Designing a nanobody against a HipA N-terminal subdomain

The target was a HipA N-terminal subdomain 1 domain-containing protein from an unclassified Frigoribacterium, possibly just one domain of it: MSADLFGTFTNVRPRYARDSSGHVTAYDVERDGVVLGRLWWDSTVDAASYVPSPSQGDIAMNVGMGWMRRLSDAKARGLPVQEAVAELLLPGAVPKHFGALAPGSRREFTSPDEVRIF

The starting binder was a nanobody of 121 residues: QVQLVESGGGLVQAGGSLRLSCAASGRTFSIIFMGWFRQAPGKEREFVAVVYPISGITDYAHSVKGRFTISRDNAKNTVYLQMNSLKPEDTAVYYCAVIIDTPEGYFELYWGQGTQVTVSS

The two are predicted to dock like this:
Amino acid sequence: MSADLFGTFTNVRPRYARDSSGHVTAYDVERDGVVLGRLWWDSTVDAASYVPSPSQGDIAMNVGMGWMRRLSDAKARGLPVQEAVAELLLPGAVPKHFGALAPGSRREFTSPDEVRIF
Amino acid sequence: QVQLVESGGGLVQAGGSLRLSCAASGRTFSIIFMGWFRQAPGKEREFVAVVYPISGITDYAHSVKGRFTISRDNAKNTVYLQMNSLKPEDTAVYYCAVIIDTPEGYFELYWGQGTQVTVSS
Repeated sequence: MSADLFGTFTNVRPRYARDSSGHVTAYDVERDGVVLGRLWWDSTVDAASYVPSPSQGDIAMNVGMGWMRRLSDAKARGLPVQEAVAELLLPGAVPKHFGALAPGSRREFTSPDEVRIF
Repeated sequence: QVQLVESGGGLVQAGGSLRLSCAASGRTFSIIFMGWFRQAPGKEREFVAVVYPISGITDYAHSVKGRFTISRDNAKNTVYLQMNSLKPEDTAVYYCAVIIDTPEGYFELYWGQGTQVTVSS
């Protein structure tokens, strides 16, 4: 239960689930030729998240905030996750400094835990 | 593998109306985005309107809200843009865009060839 009277004590932004049914699909997030992380989703349970590359430190984490904001915005608009991801592939969907989904990097993984292995 | 056929552009006086159409054919398994973009000379291509077929949600660029209406014909894989109260600033080449969620498990983006809309004073 959130205490909305104060506003500053709760996060009320909607988000996609972060648990999956098993298999997930992902794109690499790239900036300047460097893979910073992966954006994964599972349309069967309306789940999606960003996973930073452990080797890219604070840059990967900071960029991920922008990607999670975009996912939260799409969820707030009522988009199922597959429509949210399709939107993020469009030119200009995300400011350039957050990187972009890399065309052709699409991969299936047997679990979200495997997405963390770069 | 997907062909987009655009129609409906032309010359119209300010205050007038036009209706654009874009029909998708070929390997149109799961269309998850149908939309319109436009490009005026010397400017970047800009978003105009979208319909998301799964959710039914529509959205519009601020500059066209209240004047343009996007709709689709579910049976024909066709998207329409009804453009009312046209202004000279709406003059551009209008492009249809479609995203397919393929059985192979990835998204494919297709663009139409564009149709010219010219709004005279």

The site centred on a helical stretch of the target containing Gln82, Glu83, Ala86 and Glu87, flanked by loops carrying Leu79, Pro80 and Leu90, with Trp41 and Arg106 also in reach. All three of the nanobody's binding loops, CDR1, CDR2 and CDR3, touched it. Residues are numbered sequentially along each chain, not by an antibody scheme. Every structure and outcome here was computed, and none was measured.

The first round changed Ile54 to Arg in CDR2, and predicted affinity was lower. The isoleucine had rested against the target's Pro80, Gln82 and Glu83, with its backbone hydrogen bonded to Glu83. The arginine variant had no reliable pose. A positive charge near a glutamate sounds attractive, but compact nonpolar packing may have mattered more.

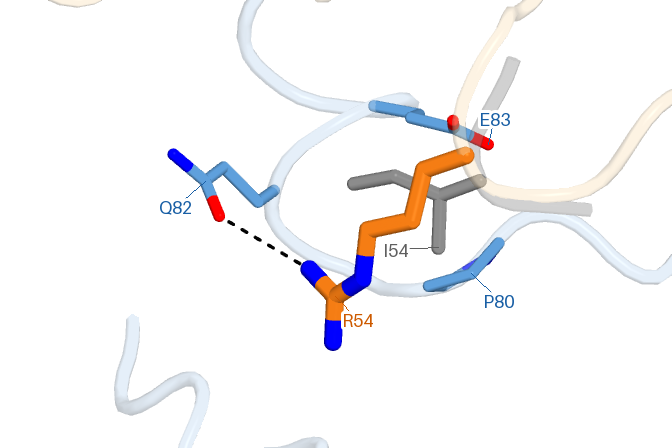
Ile54 to Arg beside the target's Pro80, Gln82 and Glu83, with the old side chain gray, the new one orange and target residues blue. Dashes in these pictures mark polar contacts in a single prediction; the text follows the consensus of the predictions, so the two can differ.

Next came Phe33 to Leu in CDR1, which was predicted to bind much more tightly. Phenylalanine had touched only the target's Leu90, whereas leucine reached Ala86 and Glu87 too. Elsewhere, the binder's Ile32 gained Gln82 and Glu83, and its framework Phe37 met Pro91, though its Leu109 lost Leu90. The smaller side chain probably let the surfaces settle closer together. This became the best design so far.

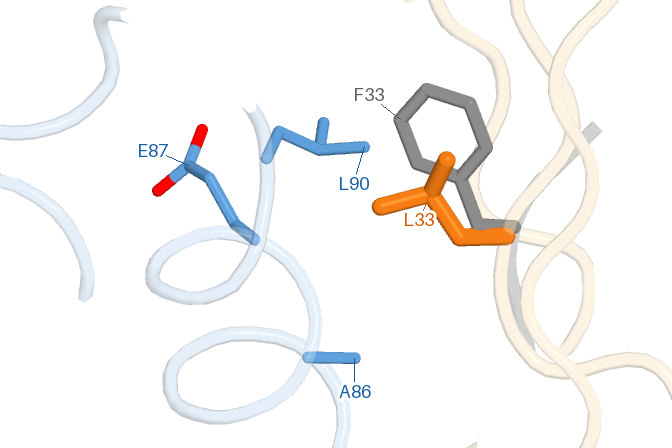
Phe33 to Leu, with the target's Ala86, Glu87 and Leu90.

Ile57 to Thr, in CDR2, scored below that design. Isoleucine had covered the target's Gly78 and Leu79, and threonine kept only Leu79. Its hydroxyl was likely a poor match for this greasy neighbour.

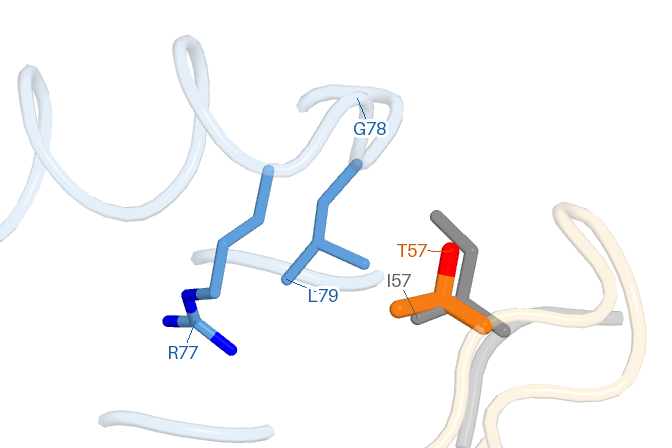
Ile57 to Thr, with the target's Arg77, Gly78 and Leu79.

Changing Glu104 to Asp in CDR3 left predicted affinity about the same. The glutamate had made a backbone hydrogen bond to the target's Arg106, while aspartate had no consistent contact. That bond apparently contributed little, and Glu104 stayed.

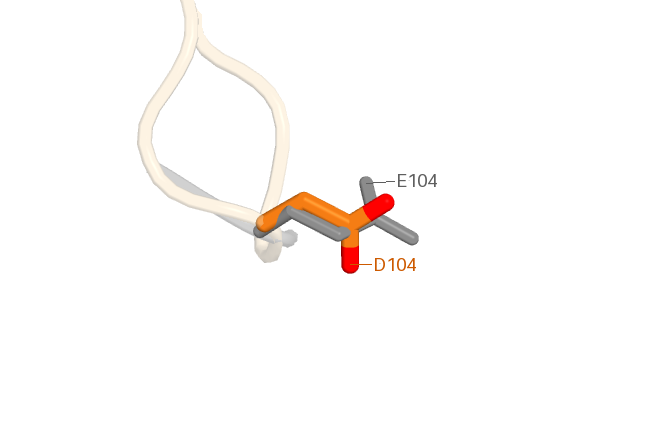
Glu104 to Asp, with no target residue near enough to be drawn.

With Tyr52 to Asn in CDR2, predicted affinity was far lower. Tyrosine had lain against the target's Leu79, Glu83 and Glu87 and hydrogen bonded to Arg77 and Glu87. The variant could not be placed with confidence. Asparagine can form hydrogen bonds too, but it presumably could not replace the ring's broad surface.

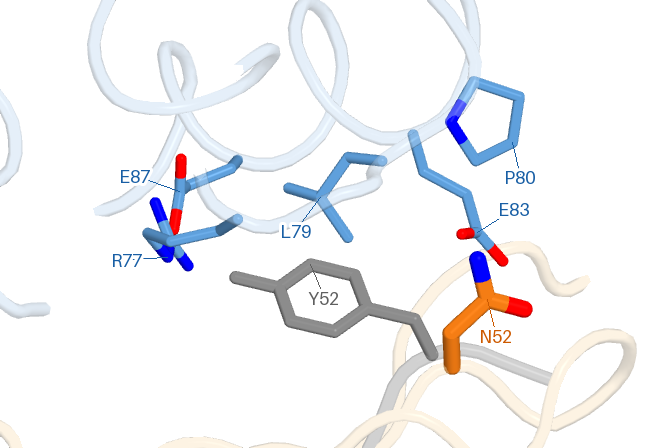
Tyr52 to Asn, laid onto the earlier design's pose, with the target's Arg77, Leu79, Pro80, Glu83 and Glu87.

Ile57 to Asp was predicted to bind much more weakly. In place of isoleucine's packing on the target's Gly78 and Leu79, there was no dependable pose. A charge is costly to bury against a leucine, which may be why aspartate fared worse than threonine.

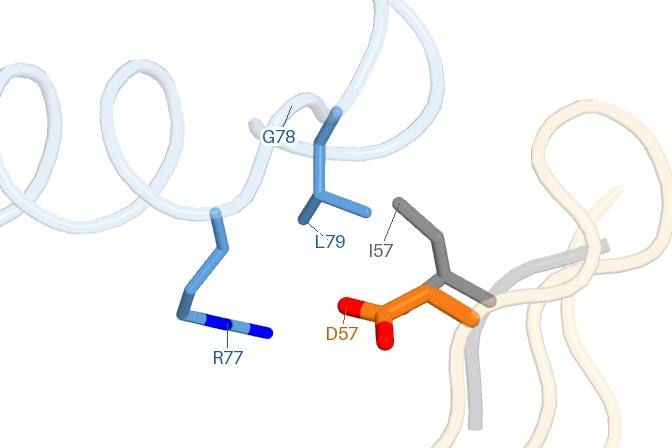
Ile57 to Asp, with the target's Arg77, Gly78 and Leu79.

The following round took Phe107 to Met in CDR3, and it scored above the best design so far. Both residues nestled among the target's Trp41, Gln82, Val85, Ala86 and Leu89, with a backbone hydrogen bond to Tyr27. The binder's Ile32 lost its touch on Glu83. These contacts did not explain the gain, though flexible methionine may have fitted the mostly hydrophobic pocket more comfortably than a rigid ring. Met107 was carried forward with Leu33.

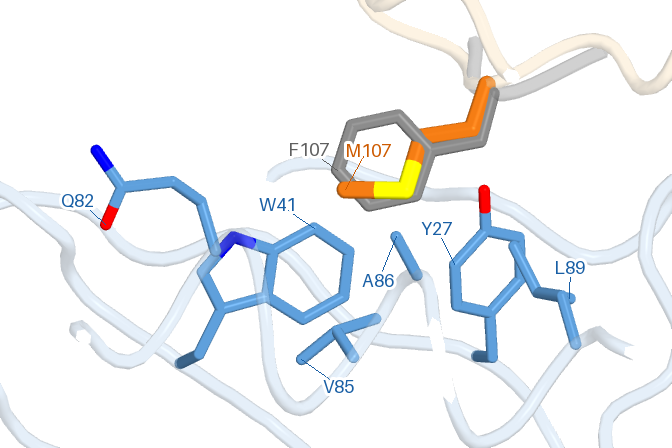
Phe107 to Met, with the target's Tyr27, Trp41, Gln82, Val85, Ala86 and Leu89.

Ile32 to Val in CDR1 made no real difference to predicted affinity. Isoleucine had packed against the target's Ala86, while valine only grazed Ala86 and Glu83. The contact seemed peripheral, and Ile32 was retained.

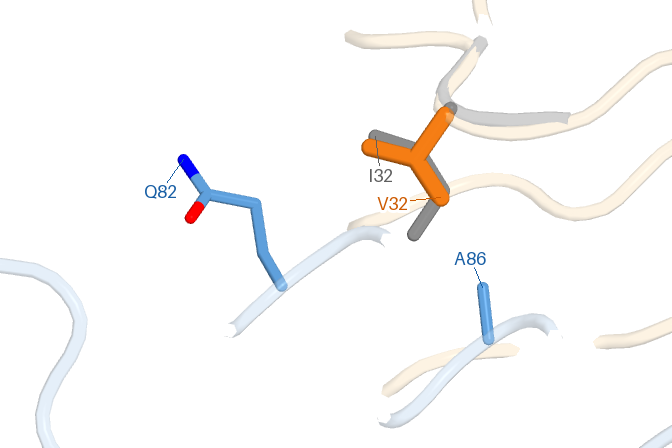
Ile32 to Val, with the target's Gln82 and Ala86.

For Ile54 to Ser, predicted affinity was lower. Serine preserved the backbone hydrogen bond to the target's Glu83 but gave up the packing on Pro80, Gln82 and Glu83. The binder's Asp101 gained a hydrogen bond to Gln82, while its Met107 lost the one to Tyr27. Together with the arginine result, this suggested that position 54 needed nonpolar bulk as well as its backbone bond.

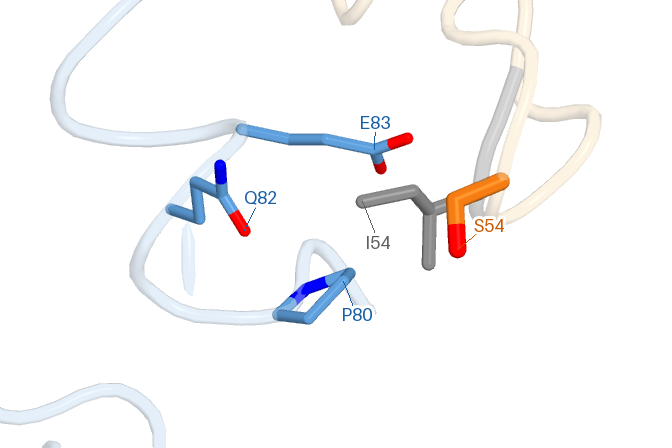
Ile54 to Ser, with the target's Pro80, Gln82 and Glu83.

Tyr52 to Phe was predicted to bind more tightly. The ring still lay on the target's Leu79, Glu83 and Glu87, but removing the hydroxyl removed its hydrogen bond to Glu87. A polar group must shed water to enter an interface, and this one perhaps never repaid that cost. Phe52 joined Leu33 and Met107 in the best design so far.

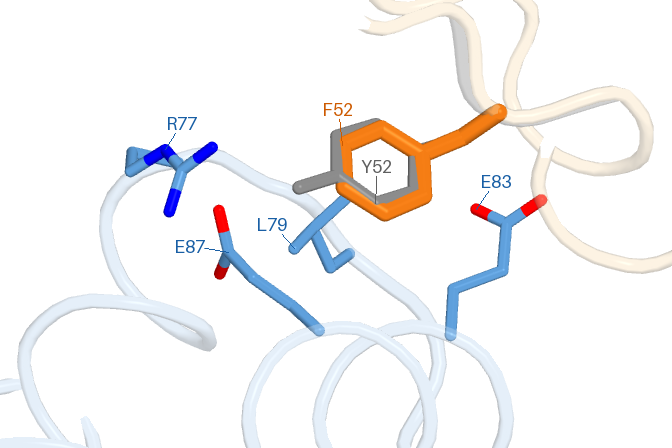
Tyr52 to Phe, with the target's Arg77, Leu79, Glu83 and Glu87.

Asp101 to Glu, in CDR3, scored about level with that design and was not kept. Either acid merely brushed the target's Gln82. A salt bridge appeared between the binder's Glu44 and the target's Lys96, and the binder's Ile99 lost Leu90, with no clear net effect.

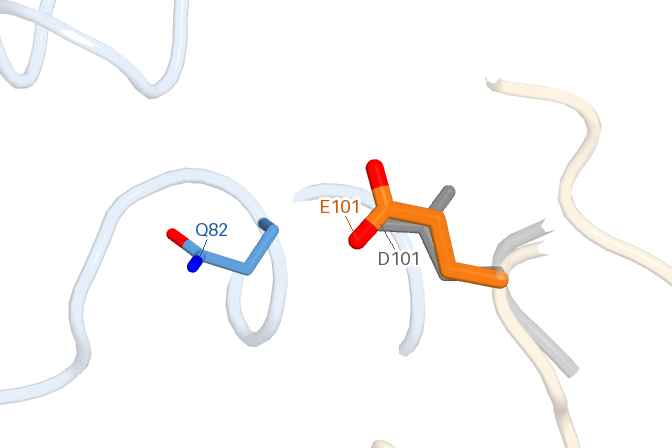
Asp101 to Glu, with the target's Gln82.

Predicted affinity was lower after Ile99 to Gly in CDR3. Isoleucine had covered the target's Ala86 and Leu90, and glycine, with no side chain, made no lasting contact. The binder's Leu109 picked up Leu90 and its Asp101 formed a salt bridge with the target's Arg106, but these apparently did not make up for the lost packing.

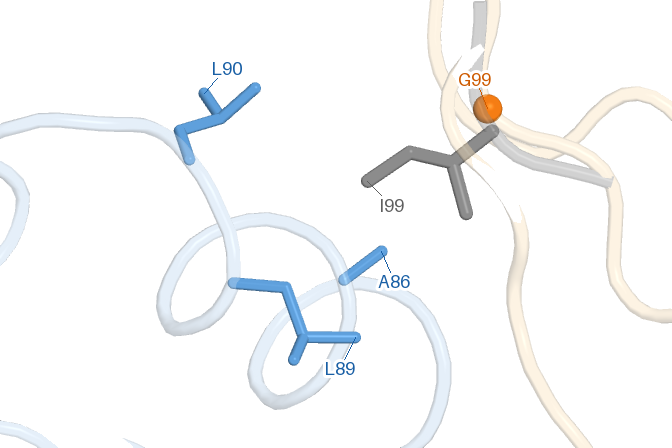
Ile99 to Gly, with the target's Ala86, Leu89 and Leu90.

Phe52 to Trp scored far below the best design so far. Tryptophan touched the same target residues, Leu79, Glu83 and Glu87, and even added a hydrogen bond to the backbone of Glu83. The contacts alone did not account for the drop. One possibility is that the double ring was too bulky for a space suited to a single ring.

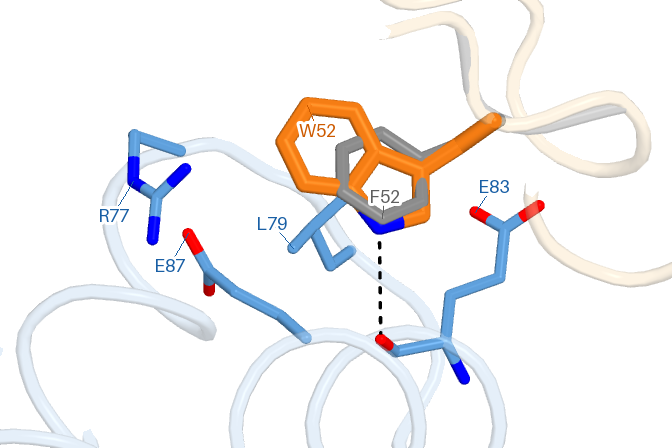
Phe52 to Trp, with the target's Arg77, Leu79, Glu83 and Glu87.

The edit Ser55 to Val in CDR2 was predicted to bind far more weakly. Serine had held the target's Glu83 through both backbone and side-chain hydrogen bonds. Valine made neither and leaned on Pro80 instead, while the binder's Ile57 came away from Leu79. Contacts gained from the binder's Leu33 to Glu87 and from its Glu44 to Lys96 did not compensate. The target's carboxylate had probably lost an important partner.

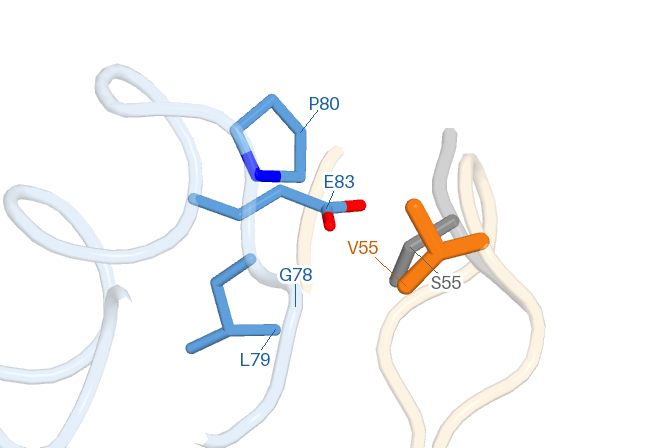
Ser55 to Val, with the target's Gly78, Leu79, Pro80 and Glu83.

With Ile57 to Val, predicted affinity was essentially unchanged, and Ile57 remained. Valine kept the target's Leu79 and lost Gly78, and the salt bridge from the binder's Glu44 to Lys96 reappeared. Threonine has nearly the same shape and had also kept only Leu79, so its poorer result pointed to polarity rather than size.

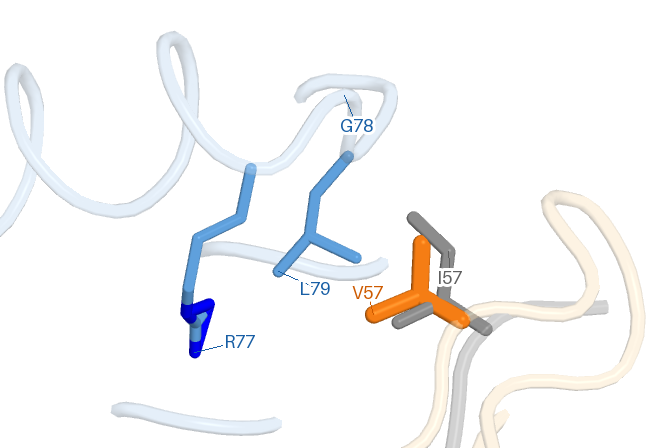
Ile57 to Val, with the target's Arg77, Gly78 and Leu79.

Leu33 to Lys gave a much lower predicted affinity. Leucine had sat on the target's Ala86 and Leu90, whereas the lysine variant found no convincing pose. Although the target's Glu87 lay nearby, a charge was likely unwelcome on this hydrophobic patch.

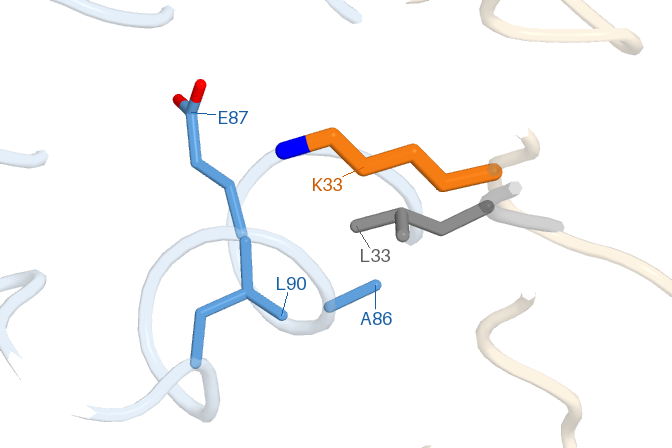
Leu33 to Lys, with the target's Ala86, Glu87 and Leu90.

Tyr106 to Pro in CDR3 scored much the same as the best design so far and was not adopted. Both side chains lay against the target's Arg106, which in the variant also formed a salt bridge with the binder's Asp101 and a backbone hydrogen bond with its Thr102. This part of the loop seemed able to meet the arginine in several comparable ways.

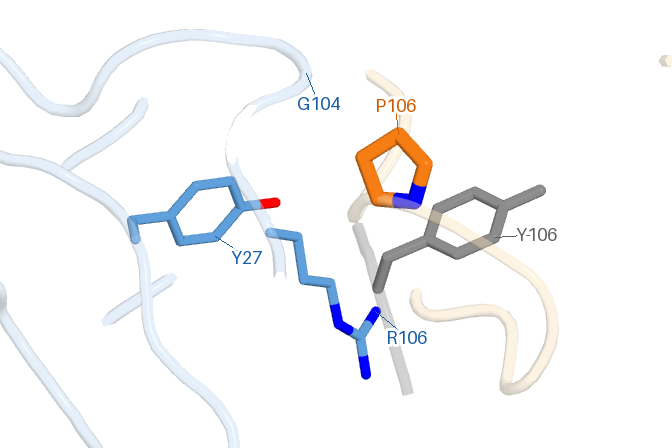
Tyr106 to Pro, with the target's Tyr27, Gly104 and Arg106.

Ser55 to Trp was predicted to bind much more weakly. Where serine had hydrogen bonded to the target's Glu83, tryptophan left the complex without a trustworthy pose. It lacks the hydroxyl and was probably too large for the spot.

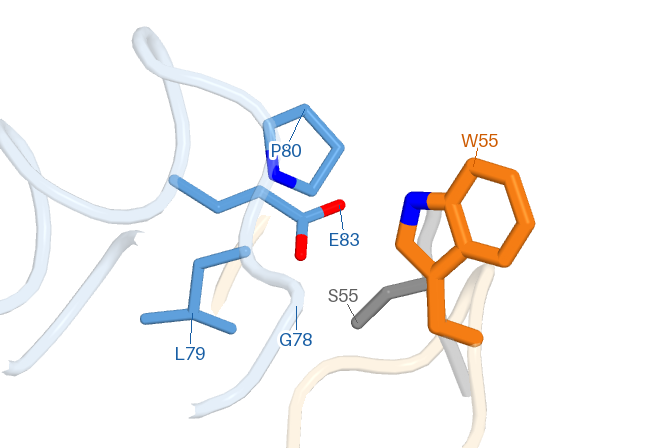
Ser55 to Trp, with the target's Gly78, Leu79, Pro80 and Glu83.

After Ser55 to Thr, predicted affinity was lower. Threonine kept the side-chain hydrogen bond to the target's Glu83 and packed on Pro80 and Glu83, but lost the backbone bond. The binder's Leu33 gained Glu87, while its Ile54 slipped off Pro80 and Gln82. The hydroxyl may explain why the loss was milder than with valine, and the extra methyl may have nudged the loop out of place.

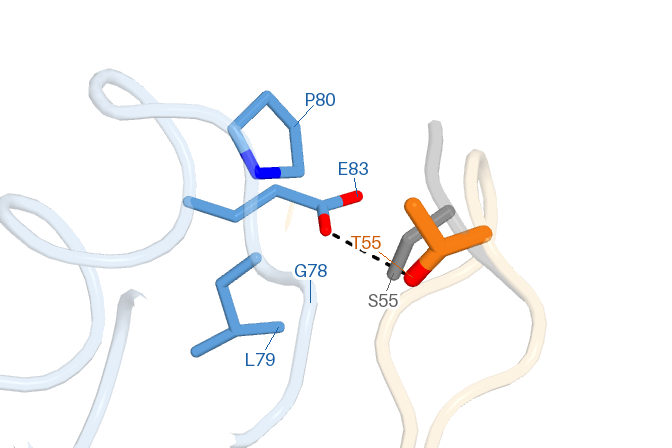
Ser55 to Thr, with the target's Gly78, Leu79, Pro80 and Glu83.

The best design overall carried Phe33 to Leu, Tyr52 to Phe and Phe107 to Met. It was predicted to bind far more tightly than the starting nanobody, and its modelled interface was confident.

Its sequence was: QVQLVESGGGLVQAGGSLRLSCAASGRTFSIILMGWFRQAPGKEREFVAVVFPISGITDYAHSVKGRFTISRDNAKNTVYLQMNSLKPEDTAVYYCAVIIDTPEGYMELYWGQGTQVTVSS

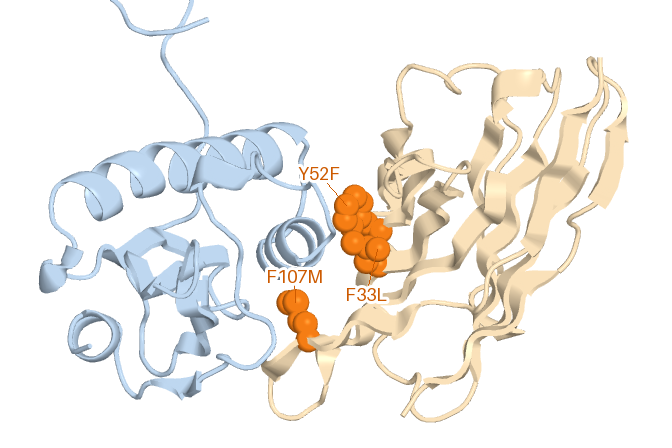
The final complex, with the target pale blue, the binder pale orange and the side chains that differ from the start as orange spheres.

For this target, the predictions favor well-fitted hydrophobic side chains around one precise polar contact. On the binder, that means leucine at 33 and isoleucine at 99 over the target's Ala86 and Leu90, and methionine at 107 in the pocket formed by Trp41, Val85 and Leu89. In CDR2 they favor phenylalanine at 52, isoleucine at 54 against the target's Pro80, and isoleucine or valine at 57 against Leu79. The polar contact belongs to the binder's Ser55, small enough to hold the target's Glu83 with both backbone and hydroxyl.

The predictions argue against charges at binder positions 33, 54 and 57, even with an opposite charge nearby. They also disfavor small polar residues at 52, 54 and 57, glycine at 99, tryptophan at 52, and anything bulkier than serine at 55. Positions 32, 101, 104 and 106 each tolerated the edit tried there. Extra hydrogen bonds and salt bridges were no guarantee of higher predicted affinity, which seemed to depend more on fit.